The starting design was a 121-residue nanobody set against an SCP2 sterol-binding domain-containing protein from Kitasatospora.

Target sequence, possibly a single domain: MTASTSADVRGTTLIEETFAALVDDSELIATLKERQLSIRFVQRDPAAVVQLSADGVGYGDSGEAPTLRFELTADTLHQLLTGRLSLPRAAAARLLTVKGPVARLRQLADVLPKVGATYAEVATRRSA

Starting nanobody: QVQLVESGGGLVQAGGSLRLSCAASGFSLSKVRTYWYRQAPGKEREWVAAISKSGGNTRYADSVKGRFTISRDNAKNTVYLQMNSLKPEDTAVYYCNVAMLDEDLMIRFYWGQGTQVTVSA

Predicted starting complex, target first:
Amino acid sequence: MTASTSADVRGTTLIEETFAALVDDSELIATLKERQLSIRFVQRDPAAVVQLSADGVGYGDSGEAPTLRFELTADTLHQLLTGRLSLPRAAAARLLTVKGPVARLRQLADVLPKVGATYAEVATRRSA
Amino acid sequence: QVQLVESGGGLVQAGGSLRLSCAASGFSLSKVRTYWYRQAPGKEREWVAAISKSGGNTRYADSVKGRFTISRDNAKNTVYLQMNSLKPEDTAVYYCNVAMLDEDLMIRFYWGQGTQVTVSA
Repeated sequence: MTASTSADVRGTTLIEETFAALVDDSELIATLKERQLSIRFVQRDPAAVVQLSADGVGYGDSGEAPTLRFELTADTLHQLLTGRLSLPRAAAARLLTVKGPVARLRQLADVLPKVGATYAEVATRRSA
Repeated sequence: QVQLVESGGGLVQAGGSLRLSCAASGFSLSKVRTYWYRQAPGKEREWVAAISKSGGNTRYADSVKGRFTISRDNAKNTVYLQMNSLKPEDTAVYYCNVAMLDEDLMIRFYWGQGTQVTVSA
């Protein structure tokens, strides 16, 4: 998929490509394994479901629950990953639904910056 | 306070080499992944290279693979970009960048002021 606001290129969304690029990050995967942490983004408009865990990258909203599950639009996810919106503000504005133990949110410091930076990296490649 | 300072840019002939430095203060580079970006006049900022916290994983844009090497010296709190076989197309301001999660669980991207690299034909 080309990196655009209306993402109409057939195939992989920007967030799906971002998560695919994370699979080679052995340091991130080891951290997720050590902490038994998994995160799932259930994106809509357009639809995409991506998960990151000790098992690598997953796709689809399967029956096994992740540690933390986020439901949001692609626009909201874009704002989160580009540092234009925080998780608490998104939740307070009802732009984001978070499911899972609140104490685990602190562990996102080891994960979300890498996801955001990889999101930016992928966006650069798509527009080149 | 978090600060990144790039240095080592300059004017060089095509085929030449430069080594850029990114010195960090106010935080430890050993706790974050570090990125190099560049921005040519009239163009969007583009990603160039990335290095993991430990230095064990590196990634490069296709346009620089085989010519540029990213490395780190955590004892000096510094990340480097060795640029060889430079081309006029490499002319840009080069920025280093880190991302961290702040106290409000917001991703913050920190940038240096940049260092100019000019490659003459």

All structures were computer models, and the effects on binding were predicted from them, not measured. Numbering runs sequentially along each chain and follows no antibody scheme.

The binder's CDR3 lay across a largely nonpolar surface, with Ala99, Leu101, Leu105, Met106, Ile107 and Phe109 against the target stretches Leu81–Pro88 and Leu108–Ala117. In CDR2, Ser52, Lys53 and Ser54 hydrogen-bonded to target Glu27. Binder Arg33 and Arg59 formed salt bridges with target Asp25 and Glu121, respectively, while binder Tyr35 and Trp47 leaned on the target helix carrying Ala117 and Glu121. Each variant was built on, and compared with, the incumbent, meaning the best design so far.

## Variant 1

With Tyr35→Arg/Ala99→Ser, the binder was expected to bind less tightly. Ser99 added a hydrogen bond to the backbone of target Pro113, but Arg35 brought a positive charge near target Lys114, and binder Arg59 lost its salt bridge. The electrostatic cost may have outweighed the new bond.

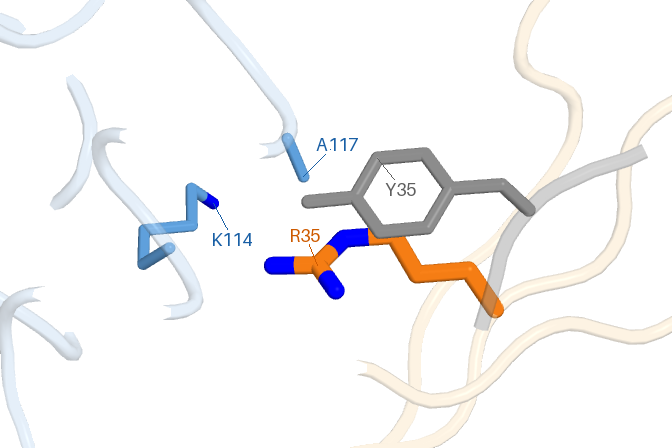
Tyr35→Arg, with the old side chain gray, the new one orange, and target Lys114 and Ala117 blue. These views use one predicted model apiece and draw its polar contacts as dashes; the text goes by what most predictions agree on, which may be fewer bonds.

## Variant 2

If tested, Lys53→Arg/Met106→Leu was predicted to come out about level with the incumbent, which stayed. Arg53 gained a salt bridge to target Glu27 and a hydrogen bond to target Thr31, perhaps offset by approaching target Lys114. Leu106, hydrophobic like methionine, covered the same target loop residues.

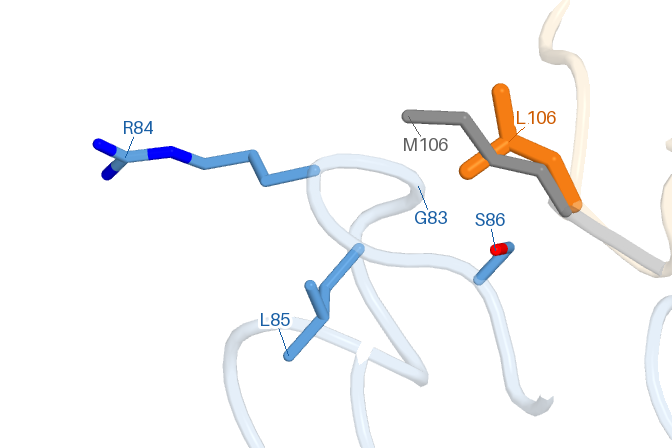
Met106→Leu beside target Gly83, Arg84, Leu85 and Ser86.

## Variant 3

Tyr35→Trp/Asp104→Pro was flagged for a large drop in predicted affinity. Tyr35 had rested on target Ala117, while Asp104 had only grazed the target. The variant could not be placed reliably, so crowding by tryptophan or distortion of CDR3 by proline remained conjecture.

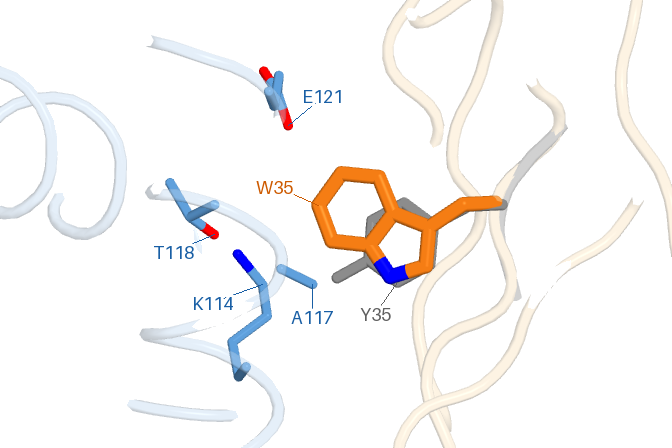
Tyr35→Trp laid onto the earlier pose, near target Lys114, Ala117 and Glu121.

## Variant 4

Scoring Ser54→Phe/Ala99→Thr/Leu105→Ile suggested much poorer predicted binding. Phe54 traded a side-chain hydrogen bond with target Glu27 for packing, and binder Ile107 slipped off target Pro113. Yet Thr99 and Ile105 kept the old contacts, the latter also reaching the target's own Leu105. These shifts did not explain so large a loss.

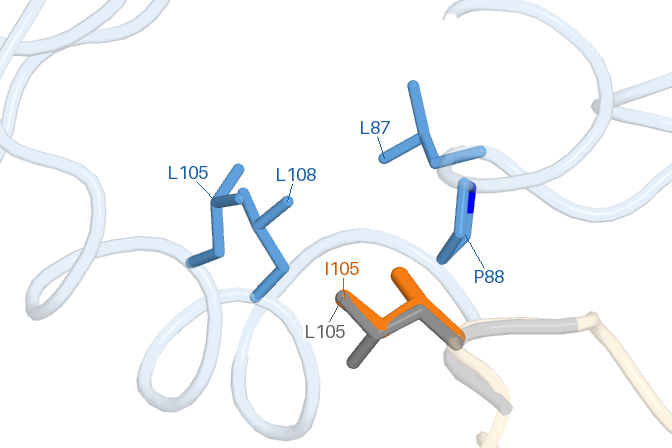
Binder Leu105→Ile among target Leu87, Pro88, Leu105 and Leu108.

## Variant 5

In terms of predicted binding, Arg33→Ser/Asn57→Ser/Leu101→Trp made the binder superior to the incumbent. Trp101 kept leucine's partners and extended to target Leu87, plausibly filling the hydrophobic patch better. Ser33 gave up the bridge to target Asp25 for a hydrogen bond to target Lys114, and Ser57 lost the bond to target Ser26. Elsewhere, binder Lys53 gained a salt bridge with target Asp110. No swap could be credited alone, and all three were carried forward.

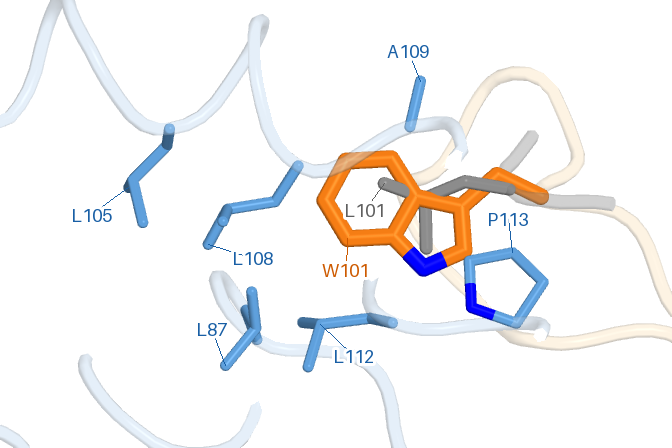
Leu101→Trp among target Leu87, Leu108, Ala109, Leu112 and Pro113.

## Variant 6

With Met106→Glu/Ile107→Thr, binding was expected to be far weaker. The old side chains had covered the target's Gly83–Ser86 loop, Leu81 and Pro113. No trustworthy pose emerged, but charged or polar groups would probably be costly to bury there.

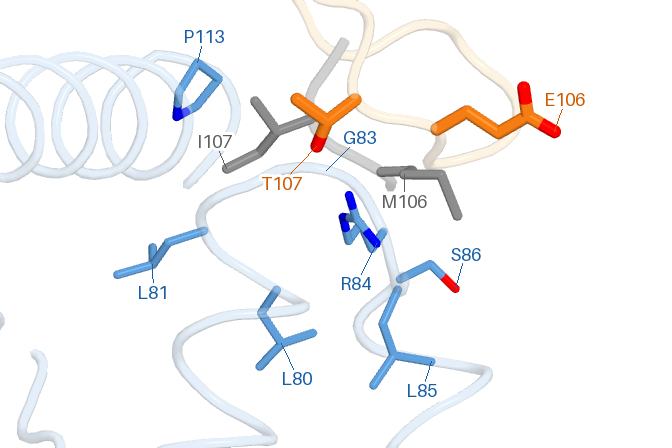
Met106→Glu/Ile107→Thr laid onto the earlier pose, near target Leu81, Gly83, Leu85 and Pro113.

## Variant 7

In a test, Ser33→Arg/Ser54→Gly/Trp101→Leu would be expected to finish behind the incumbent. Arg33 recovered its bridge to target Asp25, but Leu101 no longer reached target Leu87, and binder Lys53 parted from target Asp110. Gly54 held target Glu27 only through a backbone bond. The result supported keeping Ser33 and Trp101, although the glycine blurred the comparison.

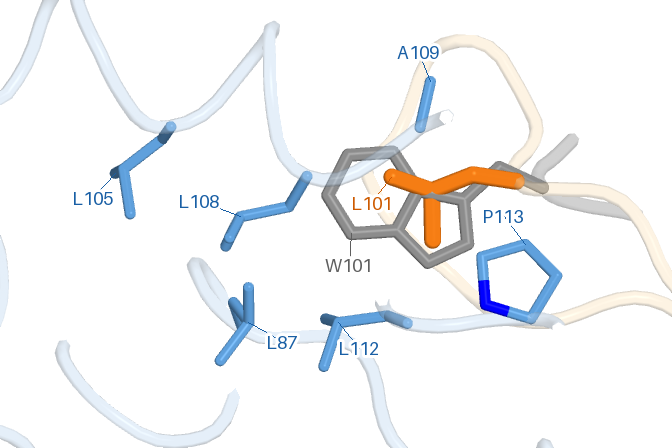
Trp101→Leu among target Leu87, Leu108, Leu112 and Pro113.

## Variant 8

Met106→Thr/Ile107→Val registered a fall in computed affinity. Thr106 lost target Leu85, Val107 shifted from target Leu81 to Leu112, and binder Lys53 lost its salt bridge. The shorter side chains seemed unable to span the same nonpolar surface.

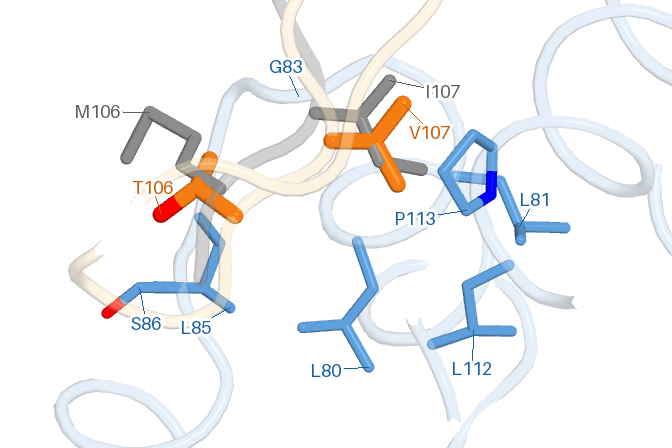
Met106→Thr/Ile107→Val beside target Leu81, Leu85, Leu112 and Pro113.

## Variant 9

Modelling Ser52→Arg/Asp104→Glu/Ile107→Val suggested far poorer binding. Arg52 exchanged a hydrogen bond to target Glu27 for a bridge to target Asp25, while nearing the like charge of target Lys114. Binder Lys53 lost its bonds to target Glu27 and Asp110, hinting that arginine had unsettled CDR2. Val107 again missed target Leu81, and Glu104 stayed peripheral.

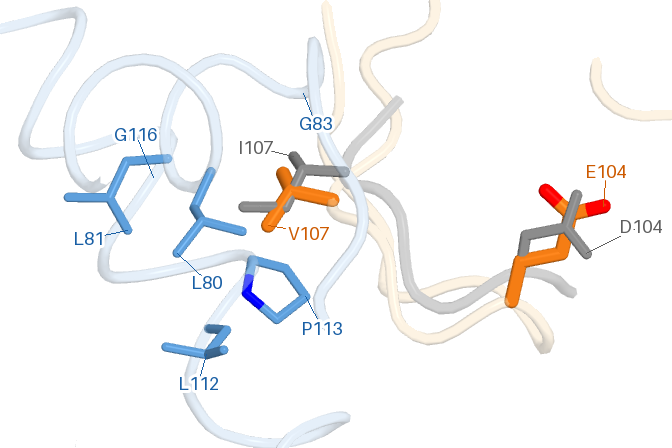
Asp104→Glu/Ile107→Val with target Leu81, Leu112 and Pro113.

## Variant 10

For modelled binding, Tyr35→Trp/Gly55→Arg/Ala99→Val left the binder inferior to the incumbent. Trp35 added a hydrogen bond to target Glu121, Arg55 bonded to target Ser26 and Glu27, and Val99 reached target Ala117. Binder Ile107 moved from target Pro113 to Leu112. The contacts, mostly gains, did not account for the decline.

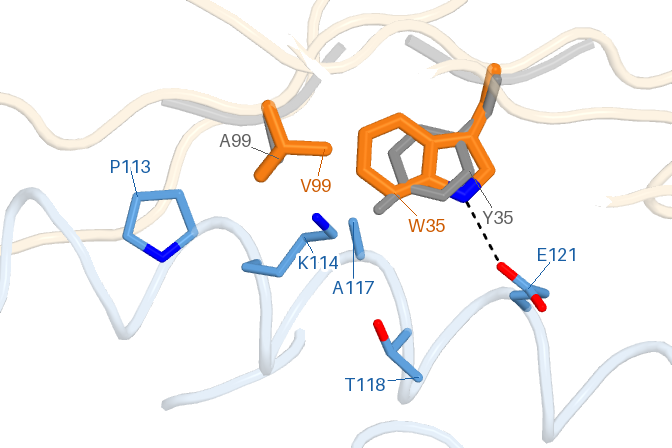
Tyr35→Trp/Ala99→Val beside target Pro113, Lys114, Ala117 and Glu121.

## Variant 11

With Ser54→Arg/Leu105→Phe, the binder was expected to bind more tightly. Arg54 lost serine's side-chain bond to target Glu27 but kept the backbone bond and packing. Around that same glutamate, binder Gly55 gained a backbone bond and binder Ser52 gained packing. Phe105 rested on target Pro88, as the incumbent's leucine had. A snugger CDR2, a favorable fit of aromatic ring against proline, or both could have helped. This became the incumbent.

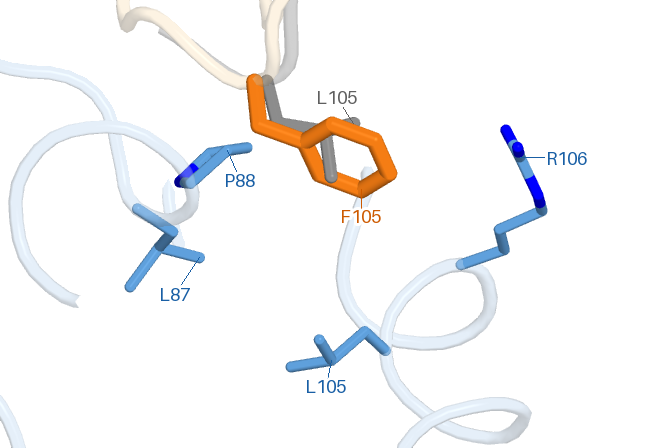
Binder Leu105→Phe beside target Leu87, Pro88, Leu105 and Arg106.

## Variant 12

If tested, Lys53→Gln/Phe109→Met was predicted to trail the incumbent. Gln53 escaped the like charge of target Arg35 and hydrogen-bonded to target Lys114, but forfeited the bridge to target Asp110. Met109 kept target Ala117 while losing target Thr82 and Gly116. Either the missing charge or the missing ring could have been responsible.

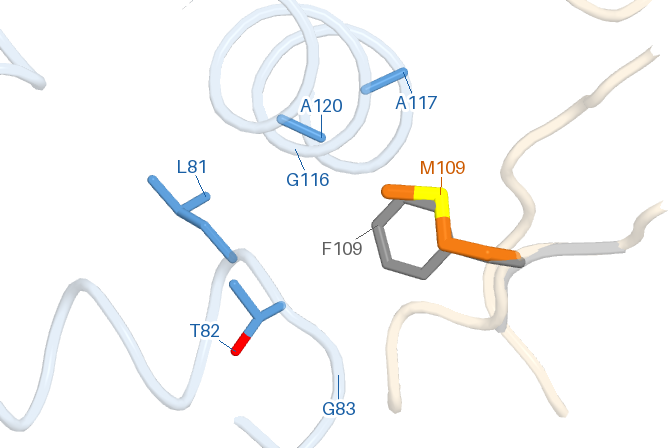
Phe109→Met among target Thr82, Gly116 and Ala117.

## Variant 13

Met100→Tyr/Met106→Ser/Phe109→Leu sent predicted affinity sharply down. Met100 had only brushed target Pro113, whereas Met106 had lined the target's Gly83–Ser86 loop and Phe109 had covered target Thr82, Gly116 and Ala117. Shrinking both may have removed too much packing, though the model was too uncertain to show it.

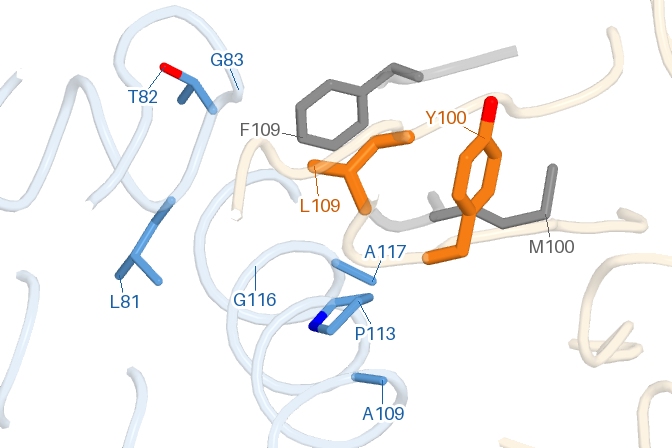
Met100→Tyr/Phe109→Leu with target Thr82, Pro113, Gly116 and Ala117.

## Variant 14

Calculations on Arg59→Gln/Ala99→Met/Phe105→Ile pointed to much poorer binding. No dependable placement was found. Glutamine could not have kept the salt bridge to target Glu121, methionine may have crowded target Pro113, and isoleucine removed the ring that had met target Pro88.

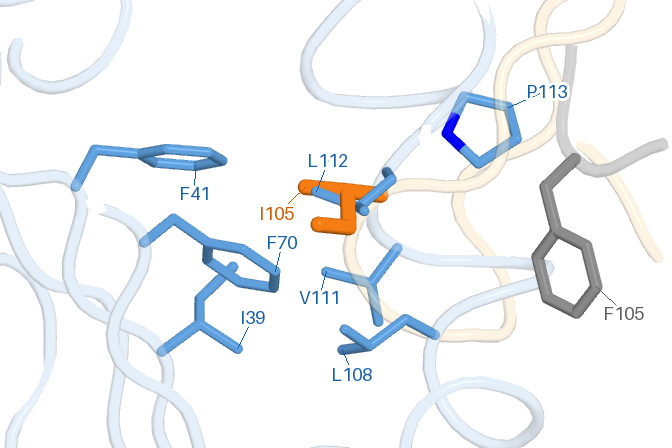
Phe105→Ile laid onto the earlier pose, with target Ile39, Phe41, Phe70 and Leu108.

## Variant 15

As a predicted binder, Ser52→Gln/Ser57→Gln/Phe105→Tyr was far inferior to the incumbent. Gln52 hydrogen-bonded to target Asp25 instead of Glu27, Gln57 drew away from target Asp25, and binder Gly56 and Tyr37 lost hydrogen bonds. Tyr105 gained contacts, including a backbone bond with target Leu87, but apparently could not offset the disturbed CDR2.

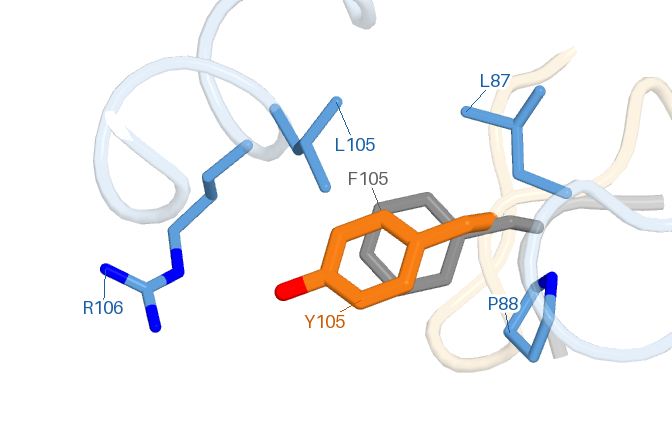
Phe105→Tyr beside target Leu87, Pro88, Leu105 and Arg106.

## Variant 16

With Asp104→Tyr/Ile107→Val, a looser hold on the target was expected. Tyr104 made as little contact as aspartate had, while Val107 once more lost target Leu81. That made valine the likelier cause, though it was never tried alone.

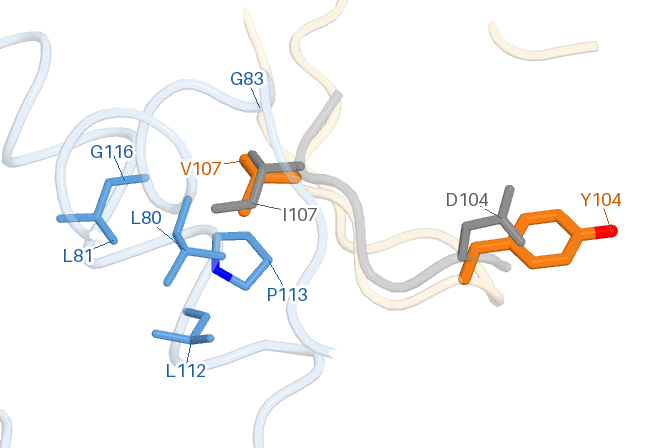
Asp104→Tyr/Ile107→Val with target Leu81, Leu112 and Pro113.

## Variant 17

Put to a test, Tyr35→Arg/Ser52→Pro/Trp101→Arg would be expected to land far behind the incumbent. Its position on the target was unresolved. In the old arrangement, Arg101 would have buried a charge among target leucines, Pro52 would have lacked the hydroxyl that bonded to target Glu27, and Arg35 might again have approached target Lys114.

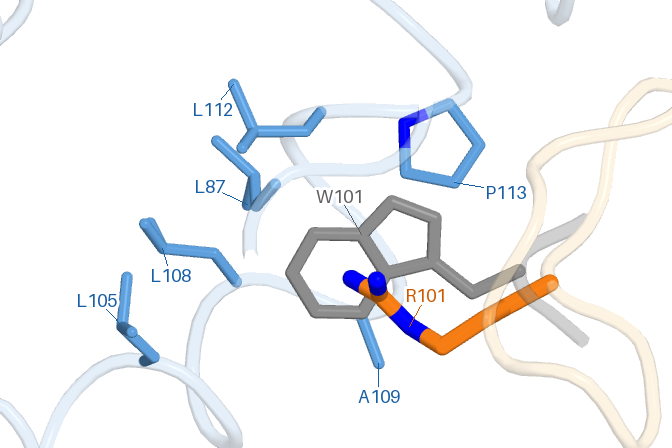
Trp101→Arg laid onto the earlier pose, among target Leu87, Leu105, Leu108 and Leu112.

## Variant 18

Ser33→Gln/Gly55→Tyr/Arg59→Tyr was flagged for a steep loss of computed affinity. The old residues had bonded to target Lys114, Glu27 and Glu121, respectively. Without a credible model of the complex, the removed charge at 59 and the added bulk in CDR2 were only suspects.

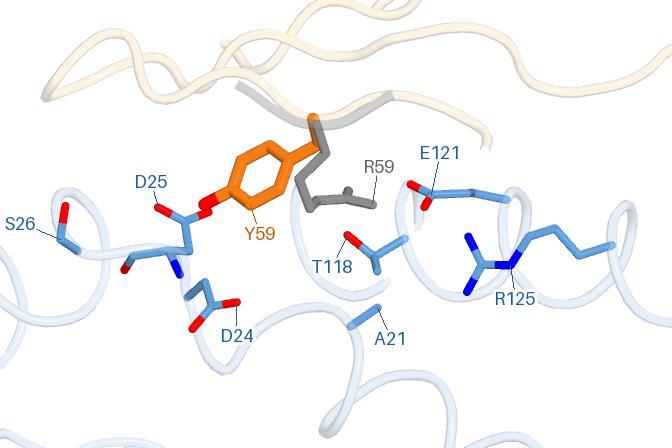
Arg59→Tyr laid onto the earlier pose, near target Asp25, Glu121 and Arg125.

## The final design and what the target favored

Variant 11 was the best design, with far better predicted binding than the start and a confidently modelled interface. It carried Arg33→Ser/Ser54→Arg/Asn57→Ser/Leu101→Trp/Leu105→Phe.

Final nanobody: QVQLVESGGGLVQAGGSLRLSCAASGFSLSKVSTYWYRQAPGKEREWVAAISKRGGSTRYADSVKGRFTISRDNAKNTVYLQMNSLKPEDTAVYYCNVAMWDEDFMIRFYWGQGTQVTVSA

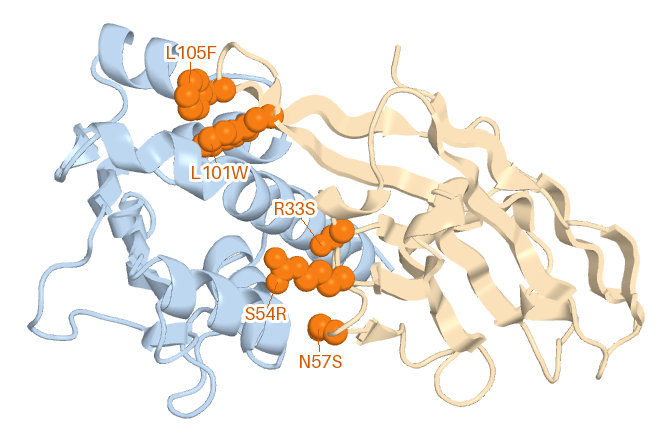
The final complex, with the target pale blue, the binder pale orange, and side chains that differ from the start as orange spheres.

Every variant combined swaps, so preferences at single positions were inferred. In the binder's CDR3, the predictions favored large hydrophobic side chains: tryptophan at 101 against the target's leucine patch, phenylalanine at 105 on target Pro88, isoleucine at 107 to reach target Leu81, and phenylalanine at 109 across target Thr82 and Gly116. Binder position 106 accepted methionine or leucine.

On the polar side, they favored a CDR2 wrapped around target Glu27, using Ser52 and backbone bonds from Lys53, Arg54, Gly55 and Gly56. They also favored a small Ser33 beside target Lys114, and positive charges at binder positions 53 and 59 to pair with target Asp110 and Glu121.

The predictions argued against shortening the CDR3 anchors or making them polar, replacing binder Ser52 or Tyr35, and enlarging binder Ala99. Extra contacts were not enough in themselves, especially when they came at the expense of the hydrophobic packing or the hold on target Glu27.